Side chains at the interface of a minibinder and an HD domain protein

The starting design is a 70-residue minibinder that lays its second and third helices across a mostly helical surface of its target, an HD domain-containing protein from Bacillota.

Target sequence: MRTKADRIKAFRNIVGKMIPDGMYRRMLQDDYFEAPASATHHGNFPGGLYDHSEMVALTLVSMTKRMELKWDRPESPYIIGFLHDYCKVDQYTQNEQGEYVYNGETLLRGHGDKSAILLLKEMRLTDEELICIRYHMGAYEGSEMWNNLGTAIKKYPNVLWTHTADMYASHILGF

Starting binder: MKVIDDFKEQLEEIKKEKDIKKAIRLFRKAVIETLNKIGELNEKDKRRGFRMLSVLLVKMFHYLLIVEAR

Predicted complex (target, then binder):
């Protein structure tokens, strides 16, 4: 299992200057590199959010190259992959037994919507990146959002590949 | 669902292709065609079709990575 310092080093090596300094400072303030990805599933350990997000980013980069996916800018698969689950930085807390449980005190809820709100406070996103992040849950979106999923995929086909990379990292790679 | 069953048949044919770059091109074409057909369904079937498609994309992408690594 990697340390926090190892995750930070890997992140900086992979993304370089793609992530603005203000966003990077926010990631440190929010303990992004130590947050879990879930309470009971993949990444239910310190740093699980980062490990999952890194694998999604690298999967999406591999998809982009192998299937010649076209993005509005070349940074997009990195930005989307690393940051799509930013909503999880405060989603879990530890009980007295050290187990992760849902954080009942959060004021922002959701997945794609929450991630987008948090990111836009610190950085700009292209429309494509925003929509890919917002709909990354794919067919597992809540009922209010799934009505728009078909339209989102039609306008931004990479919504499909973002969702697929997320599923691949979780189900095939175990992250 | 007929659109998904047709796509599954396309994937089985694509798996017969020995040239990995050609198989990837055929896969991309099949996905685009299937997305267009799903887009013509009613809203309930669009969601169901997309969910089924997403699972197949994960499996097919994994298959192609394993074949390429051999």
């Amino acid at each position: 299992m990697r340390t926090k310092a190892d995750r930070i080093k890997a992140f900086r090596n992979i993304v370089g200057k793609m992530i603005p300094d203000g966003m990077y400072r926010r990631m440190l303030q929010d303990d992004y590199f130590e947050a879990p990805a879930s309470a009971t599933h993949h990444g239910n350990f310190p740093g699980g959010l980062y490990d999952h997000s890194e694998m999604v980013a690298l999967t999406l980069v591999s998809m982009t190259k192998r299937m010649e996916l076209k993005w509005d800018r070349p940074e997009s698969p990195y930005i989307i992959g690393f940051l799509h689950d930013y909503c999880k930085v405060d989603q879990y807390t530890q009980n007295e037994q050290g187990e992760y449980v849902y954080n009942g005190e959060t004021l922002l809820r959701g997945h794609g919507d929450k991630s987008a709100i948090l990111l836009l406070k610190e950085m700009r996103l292209t429309d494509e990146e925003l929509i890919c992040i917002r709909y990354h849950m794919g067919a597992y979106e809540g009922s209010e959002m799934w009505n728009n999923l078909g339209t989102a995929i039609k306008k931004y086909p990479n919504v499909l590949w973002t969702h697929t990379a997320d599923m691949y990292a979780s189900h095939i790679l175990g992250f | 669902m007929k659109v998904i069953d047709d796509f599954k048949e396309q994937l089985e044919e694509i798996k017969k292709e020995k040239d990995i770059k050609k198989a990837i091109r055929l896969f991309r074409k099949a996905v685009i065609e299937t997305l267009n057909k799903i887009g013509e369904l009613n809203e309930k079937d669009k969601r169901r079709g997309f969910r089924m498609l997403s699972v197949l994309l994960v499996k097919m992408f994994h298959y192609l990575l394993i074949v390429e690594a051999r």

Helix 2 of the binder rests on the target's Met67, Ile153 and Trp161. Helix 3 runs from the target's Trp146 and Ala139, past Leu160 and Tyr168, to Arg66. All structures and outcomes here are computed, and none comes from an experiment. Each variant is compared with the parent, the best design up to that point, and mutations always refer to binder residues.

The first variant is Phe50→Gln + Glu68→Arg. Phe50 grazes the target's Ala139 and Ile153, while binder Glu68 forms a salt bridge with target Arg66. Predicted binding is about the same, so the parent stays. Gln50 lies against target Leu149, and Arg68 finds no lasting partner. The salt bridge appears dispensable, unless the other mutation compensates for it.

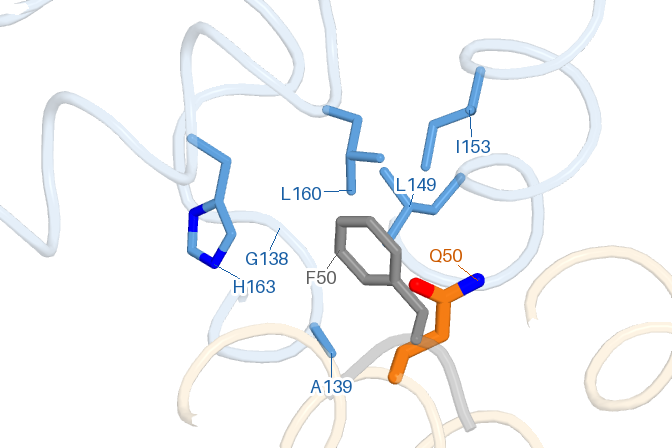
Phe50→Gln, with the old side chain in gray, the new one in orange, and target residues including Ala139, Leu149 and Ile153 in blue. Dashes in these pictures mark polar contacts in a single prediction; the discussion ignores those that don't recur across predictions.

Arg51→Glu + Glu68→Lys reverses two charges. Arg51 touches the target's Ala139 and Tyr140 and hydrogen-bonds to the Ala139 backbone. Predicted binding is weaker. Glu51 keeps only its contact with Ala139, and Lys68 loses the salt bridge. Since a positive residue at 68 is tolerated in the first variant, the likelier cause is a negative charge beside this target loop.

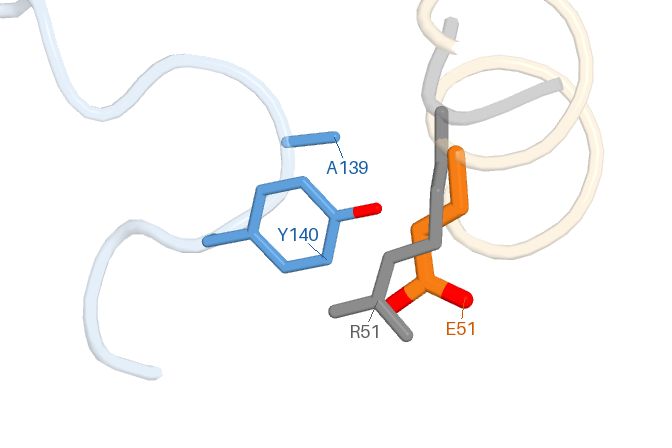
Arg51→Glu beside the target's Ala139 and Tyr140.

Leu35→Lys + Glu68→Val changes a helix 2 leucine that rests on target Ile153, along with the same salt-bridging glutamate. The pair is predicted to weaken binding greatly. Lys35 still reaches Ile153, while Val68 makes no stable contact. A plausible reason is the cost of bringing a charged group out of water and onto a hydrophobic patch.

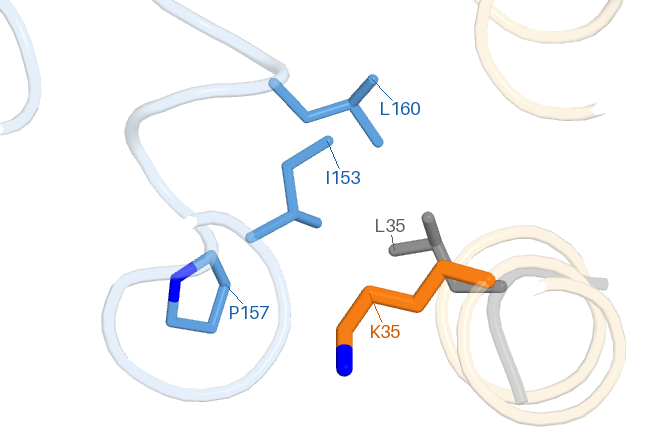
Leu35→Lys near the target's Ile153, Pro157 and Leu160.

In Phe50→His + Leu57→His, histidines replace the loosely engaged Phe50 and a leucine seated on the target's Leu160 and Trp161. This is predicted to diminish binding. His50 meets target Ala139 and Trp146, and His57 hydrogen-bonds to target Thr164. That bond probably does not repay the loss of leucine's nonpolar packing.

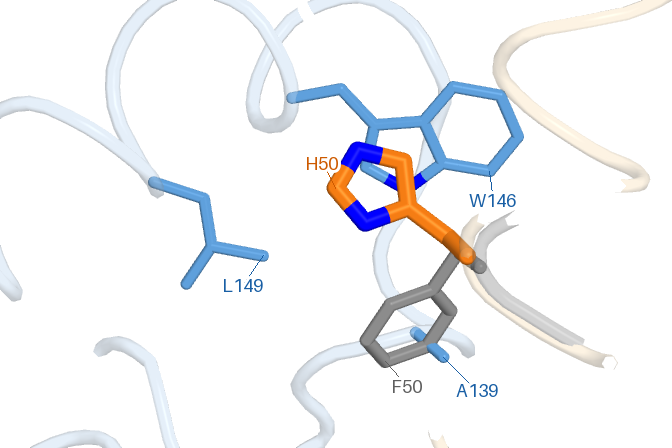
Phe50→His among the target's Ala139, Trp146 and Leu149, with the old binder overlaid on the new pose.

Leu53→Phe + Leu57→Gly alters the same leucine together with Leu53, which only brushes target Leu160. Predicted binding is much weaker. Phe53 remains marginal, and Gly57 loses hold of the target. Glycine removes the side chain and also tends to destabilize helices, so position 57 is again the main suspect.

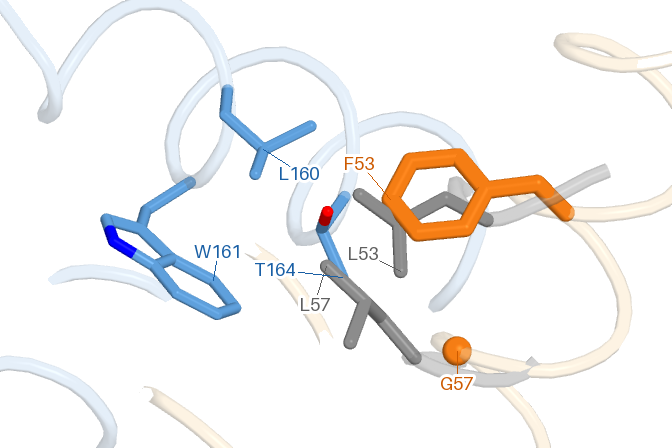
Leu53→Phe + Leu57→Gly opposite the target's Leu160, Trp161 and Thr164.

Next is Arg28→Met + Phe50→Ala. Arg28 lies along target Met67 and hydrogen-bonds to its backbone, whereas Phe50 makes only glancing contact. The variant is predicted to weaken binding. Met28 touches target Met67 and Trp161, and Ala50 touches Trp146. Methionine's side chain cannot donate the hydrogen bond, which may explain the result, though losing the ring at 50 could also matter.

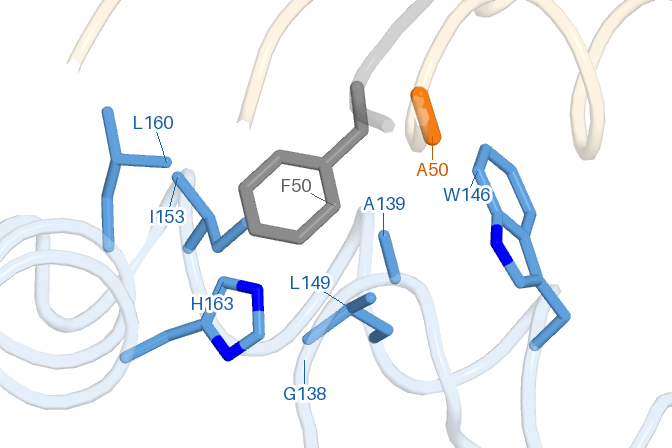
Phe50→Ala with target residues including Ala139, Trp146 and Ile153.

Val58→Asn + Leu65→Thr moves further along helix 3. Val58 sits among the target's Met167, Tyr168 and Ile172, and Leu65 against its Arg66 and Tyr168. Predicted binding is weaker. Asn58 loses Met167, Thr65 hydrogen-bonds to Arg66, and the binder's Arg28 and Arg51 lose their bonds to the target backbone. A polar amide seems poorly matched to the hydrophobic site around 58.

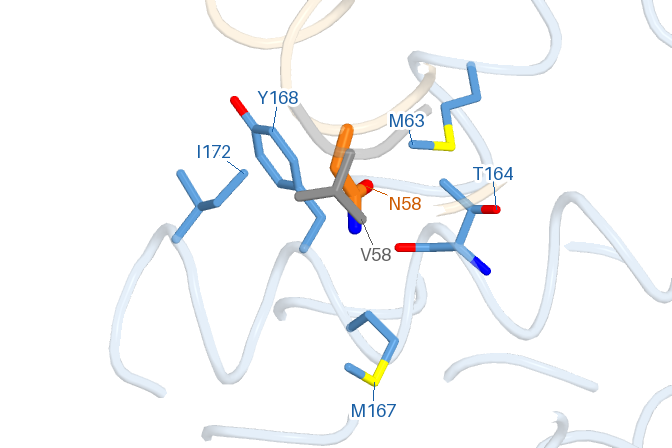
Val58→Asn with target residues including Met167, Tyr168 and Ile172.

Ile24→Phe + Glu43→Phe involves opposite ends of the interface. Ile24 contacts target Met67, and Glu43 skims target Trp146 and Asn147. The mutations are predicted to strengthen binding, and this variant becomes the parent. Phe24 covers target Arg66 as well as Met67, Phe43 settles against Trp146 and Asn147, and binder Arg25 now reaches the target's Glu68. The rings probably bury more surface, but this variant cannot apportion the gain.

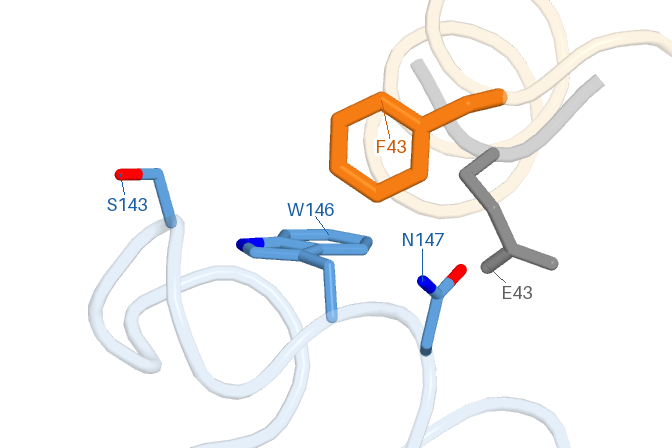
Glu43→Phe beside the target's Ser143, Trp146 and Asn147.

Phe24→Gln + Glu68→Trp changes two binder residues that both touch target Arg66. Predicted binding is far weaker. Gln24 trades the ring's packing for a hydrogen bond to the Arg66 backbone, and Trp68 hardly reaches that residue. Lost nonpolar cover at 24 is a likely cause, although the bulky tryptophan may add to it.

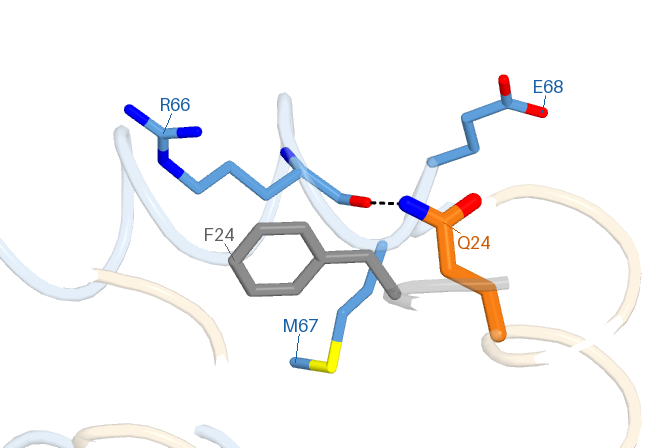
Phe24→Gln next to the target's Arg66, Met67 and Glu68.

Phe24→Tyr + Leu65→Asn adds a hydroxyl to the ring over target Arg66 and Met67, and replaces a leucine that leans on Arg66. Predicted binding is essentially unchanged, and the parent is kept. Tyr24 holds the same contacts, while Asn65 only grazes target Ser62 and Tyr168. Either aromatic ring appears to serve at 24.

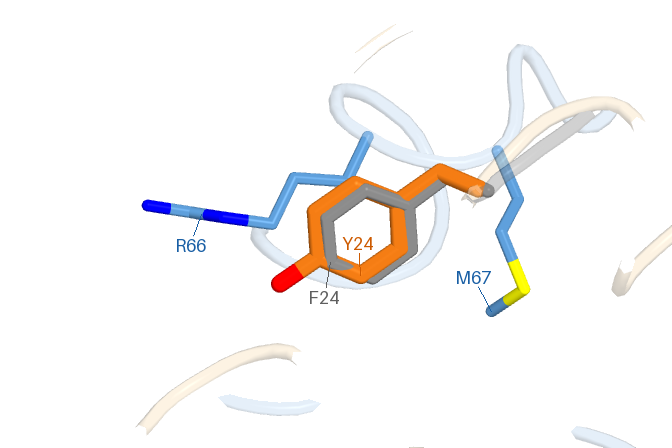
Phe24→Tyr against the target's Arg66 and Met67.

In Val31→Asp + Phe50→Val, the old valine faces target Trp161, and Phe50 in this parent touches target Trp146 and Gly150. The combination is predicted to diminish binding. Asp31 remains against Trp161, and Val50 contacts target Trp146 and Ile153. Burying a carboxylate against tryptophan is probably costly, and valine's modest helix propensity may contribute at 50.

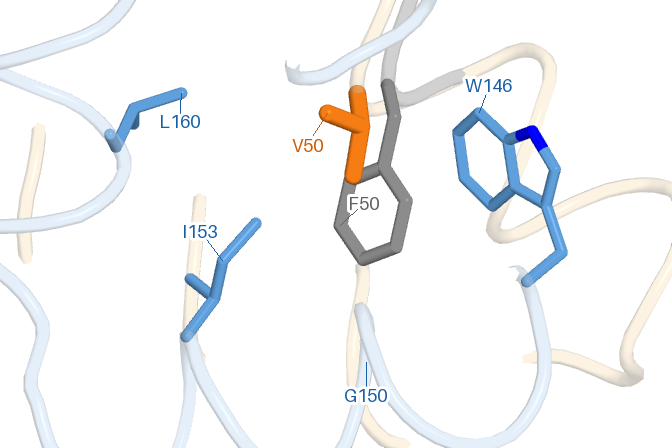
Phe50→Val among the target's Trp146, Gly150, Ile153 and Leu160.

Val31→Ala + Leu35→Ala shortens two helix 2 side chains, the first on target Trp161 and the second on target Ile153 and Leu160. Predicted binding is stronger, and both mutations pass into the new parent. The alanines keep those contacts, while binder Ile32 gains target Pro157 and Leu160, and binder Arg28 gains Trp161. Small, helix-favoring side chains may let the helix settle closer, bringing their neighbors into reach.

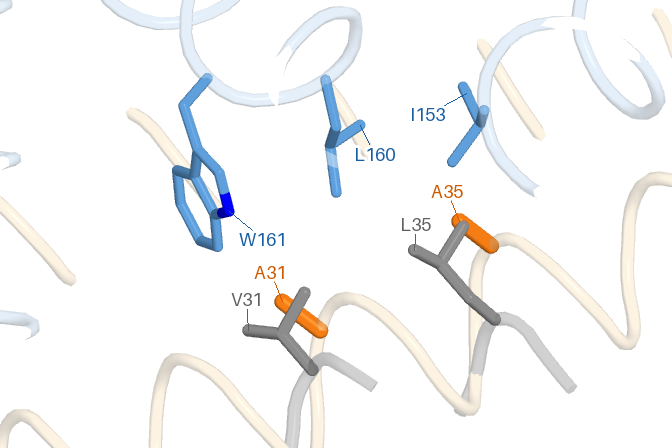
Val31→Ala + Leu35→Ala facing the target's Ile153, Leu160 and Trp161.

Arg47→Gly + Leu65→Asn replaces residues lying on target Trp146 and Arg66, respectively. Predicted binding holds about level, and neither mutation is retained. Gly47 has little contact, Asn65 hydrogen-bonds to target Tyr168, and binder Phe43 picks up target Ser143. Neither original side chain seems essential.

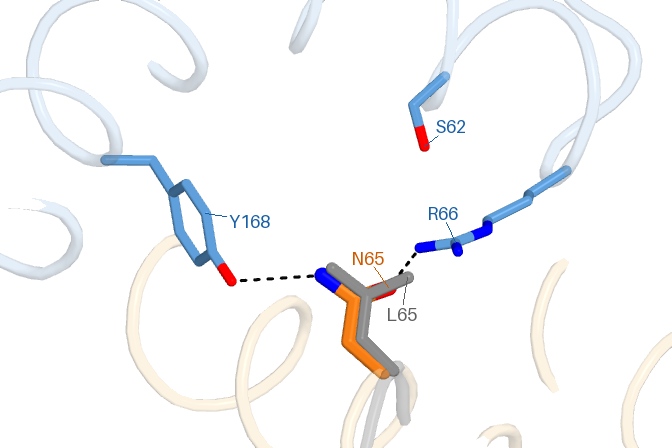
Leu65→Asn near the target's Ser62, Arg66 and Tyr168.

Phe43→Glu + Arg47→Lys restores the starting residue at 43. Both old side chains touch target Trp146, and Phe43 also touches Asn147. There is little change in predicted binding, so the parent stands. Glu43 hydrogen-bonds to Asn147, and Lys47 stays on Trp146. This suggests that Phe24 supplies most of the earlier gain from the two phenylalanines, though it is never tested alone.

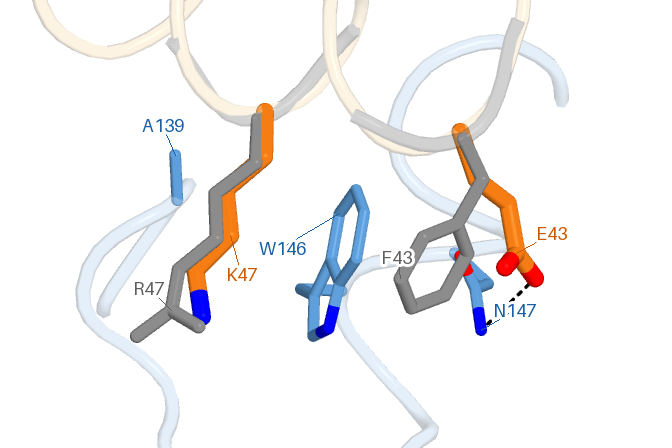
Phe43→Glu + Arg47→Lys with the target's Ala139, Trp146 and Asn147.

Phe43→Ile + His62→Glu changes that ring again, along with a histidine that hydrogen-bonds to target Tyr168 and touches Ile172. Predicted binding is similar, and the parent remains. Ile43 preserves the ring's contacts, while Glu62 lies against Tyr168 and bonds to target His171. One polar interaction may be standing in for another.

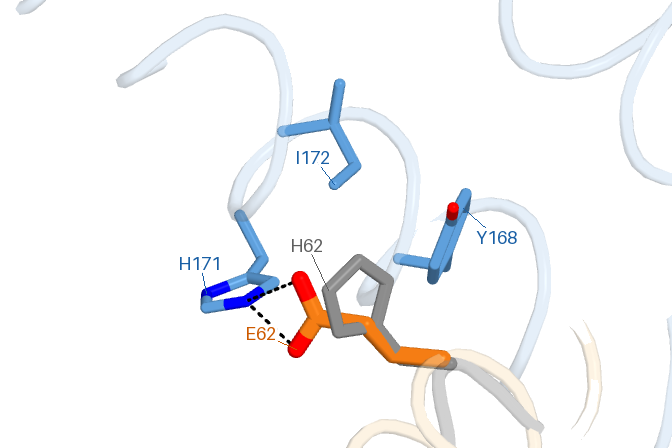
His62→Glu beside the target's Tyr168, His171 and Ile172.

In Arg25→Lys + Phe50→Leu, the old arginine forms a salt bridge with the target's Glu68, and Phe50 now rests on target Leu149, Gly150 and Ile153. Predicted binding scarcely moves, leaving the parent in place. Lys25 keeps the bridge, and Leu50 contacts target Trp146 and Leu149. Conserving charge at one site and hydrophobicity at the other probably explains the tolerance.

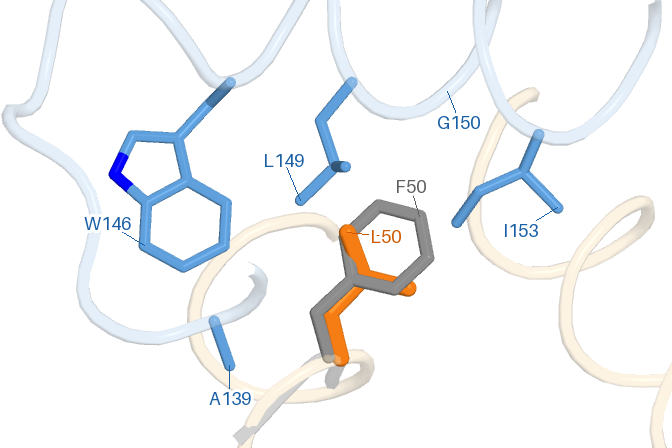
Phe50→Leu with target residues including Trp146, Leu149 and Ile153.

Arg47→Phe + Arg51→Pro replaces one arginine on target Trp146 and another bonded to the backbone of target Ala139. Predicted binding is comparable, and the parent is unchanged. Phe47 stays on Trp146, but Pro51 has no consistent partner. The contacts do not explain why losing the bond and placing proline in a helix cost so little. The earlier Glu51 result may therefore reflect its charge more than the missing bond.

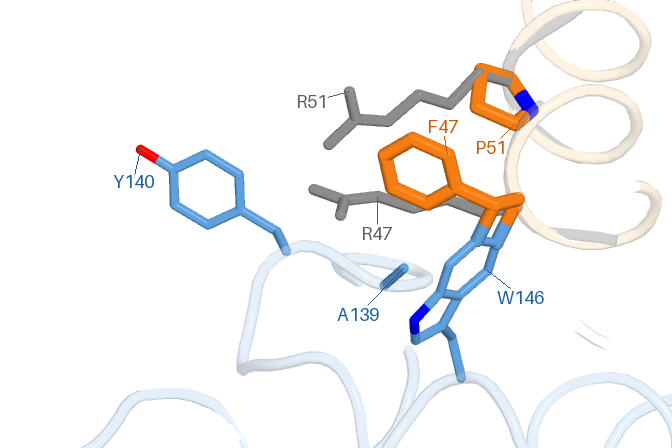
Arg47→Phe + Arg51→Pro near the target's Ala139, Tyr140 and Trp146.

Lys46→Arg + Arg47→Phe alters two neighbors on target Trp146, with Lys46 also bonding to the backbone of target Asn147. Predicted binding is about equal to that of the parent, which is kept. Arg46 maintains the hydrogen bond and Phe47 the tryptophan contact, so the replacements appear to do much the same jobs.

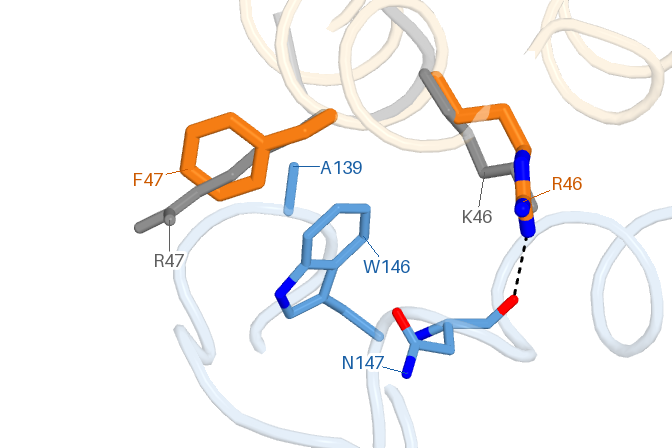
Lys46→Arg + Arg47→Phe beside the target's Ala139, Trp146 and Asn147.

The best design overall carries Ile24→Phe + Val31→Ala + Leu35→Ala + Glu43→Phe. Together these are predicted to boost binding greatly over the start, and the interface is modelled with confidence.

Final binder: MKVIDDFKEQLEEIKKEKDIKKAFRLFRKAAIETANKIGELNFKDKRRGFRMLSVLLVKMFHYLLIVEAR

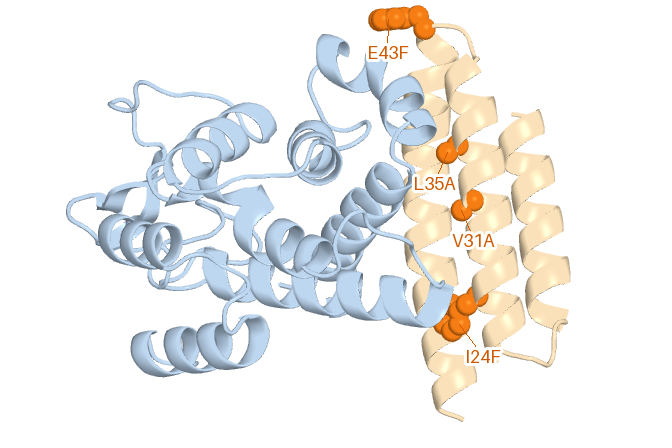
The final complex, with the target in pale blue, the binder in pale orange, and side chains that differ from the start as orange spheres.

Because every variant carries two mutations, preferences at single positions are inferences. On helix 2, the predictions favor an aromatic ring at 24 over the target's Arg66 and Met67, and an arginine at 28 that bonds to the Met67 backbone. They also favor alanines together at 31 and 35, with Ile32 beside them, facing the target's hydrophobic stretch from Ile153 to Trp161. On helix 3, they favor nonpolar Leu57 and Val58 against the target's Leu160, Met167, Tyr168 and Ile172. The binder's Phe27 and Phe61 also sit in this core, but are never varied.

The predictions are more permissive at binder positions 43, 47, 62 and 65, and accept either lysine or arginine at 25 and 46. Position 50 accepts phenylalanine, leucine or glutamine, and the salt bridge from 68 looks optional. They disfavor charge at 31 or 35, glutamine at 24, polar residues at 57 or 58, glycine at 57 and probably an acid at 51. Above all, they favor close nonpolar packing in the core, even where a polar replacement offers a new hydrogen bond.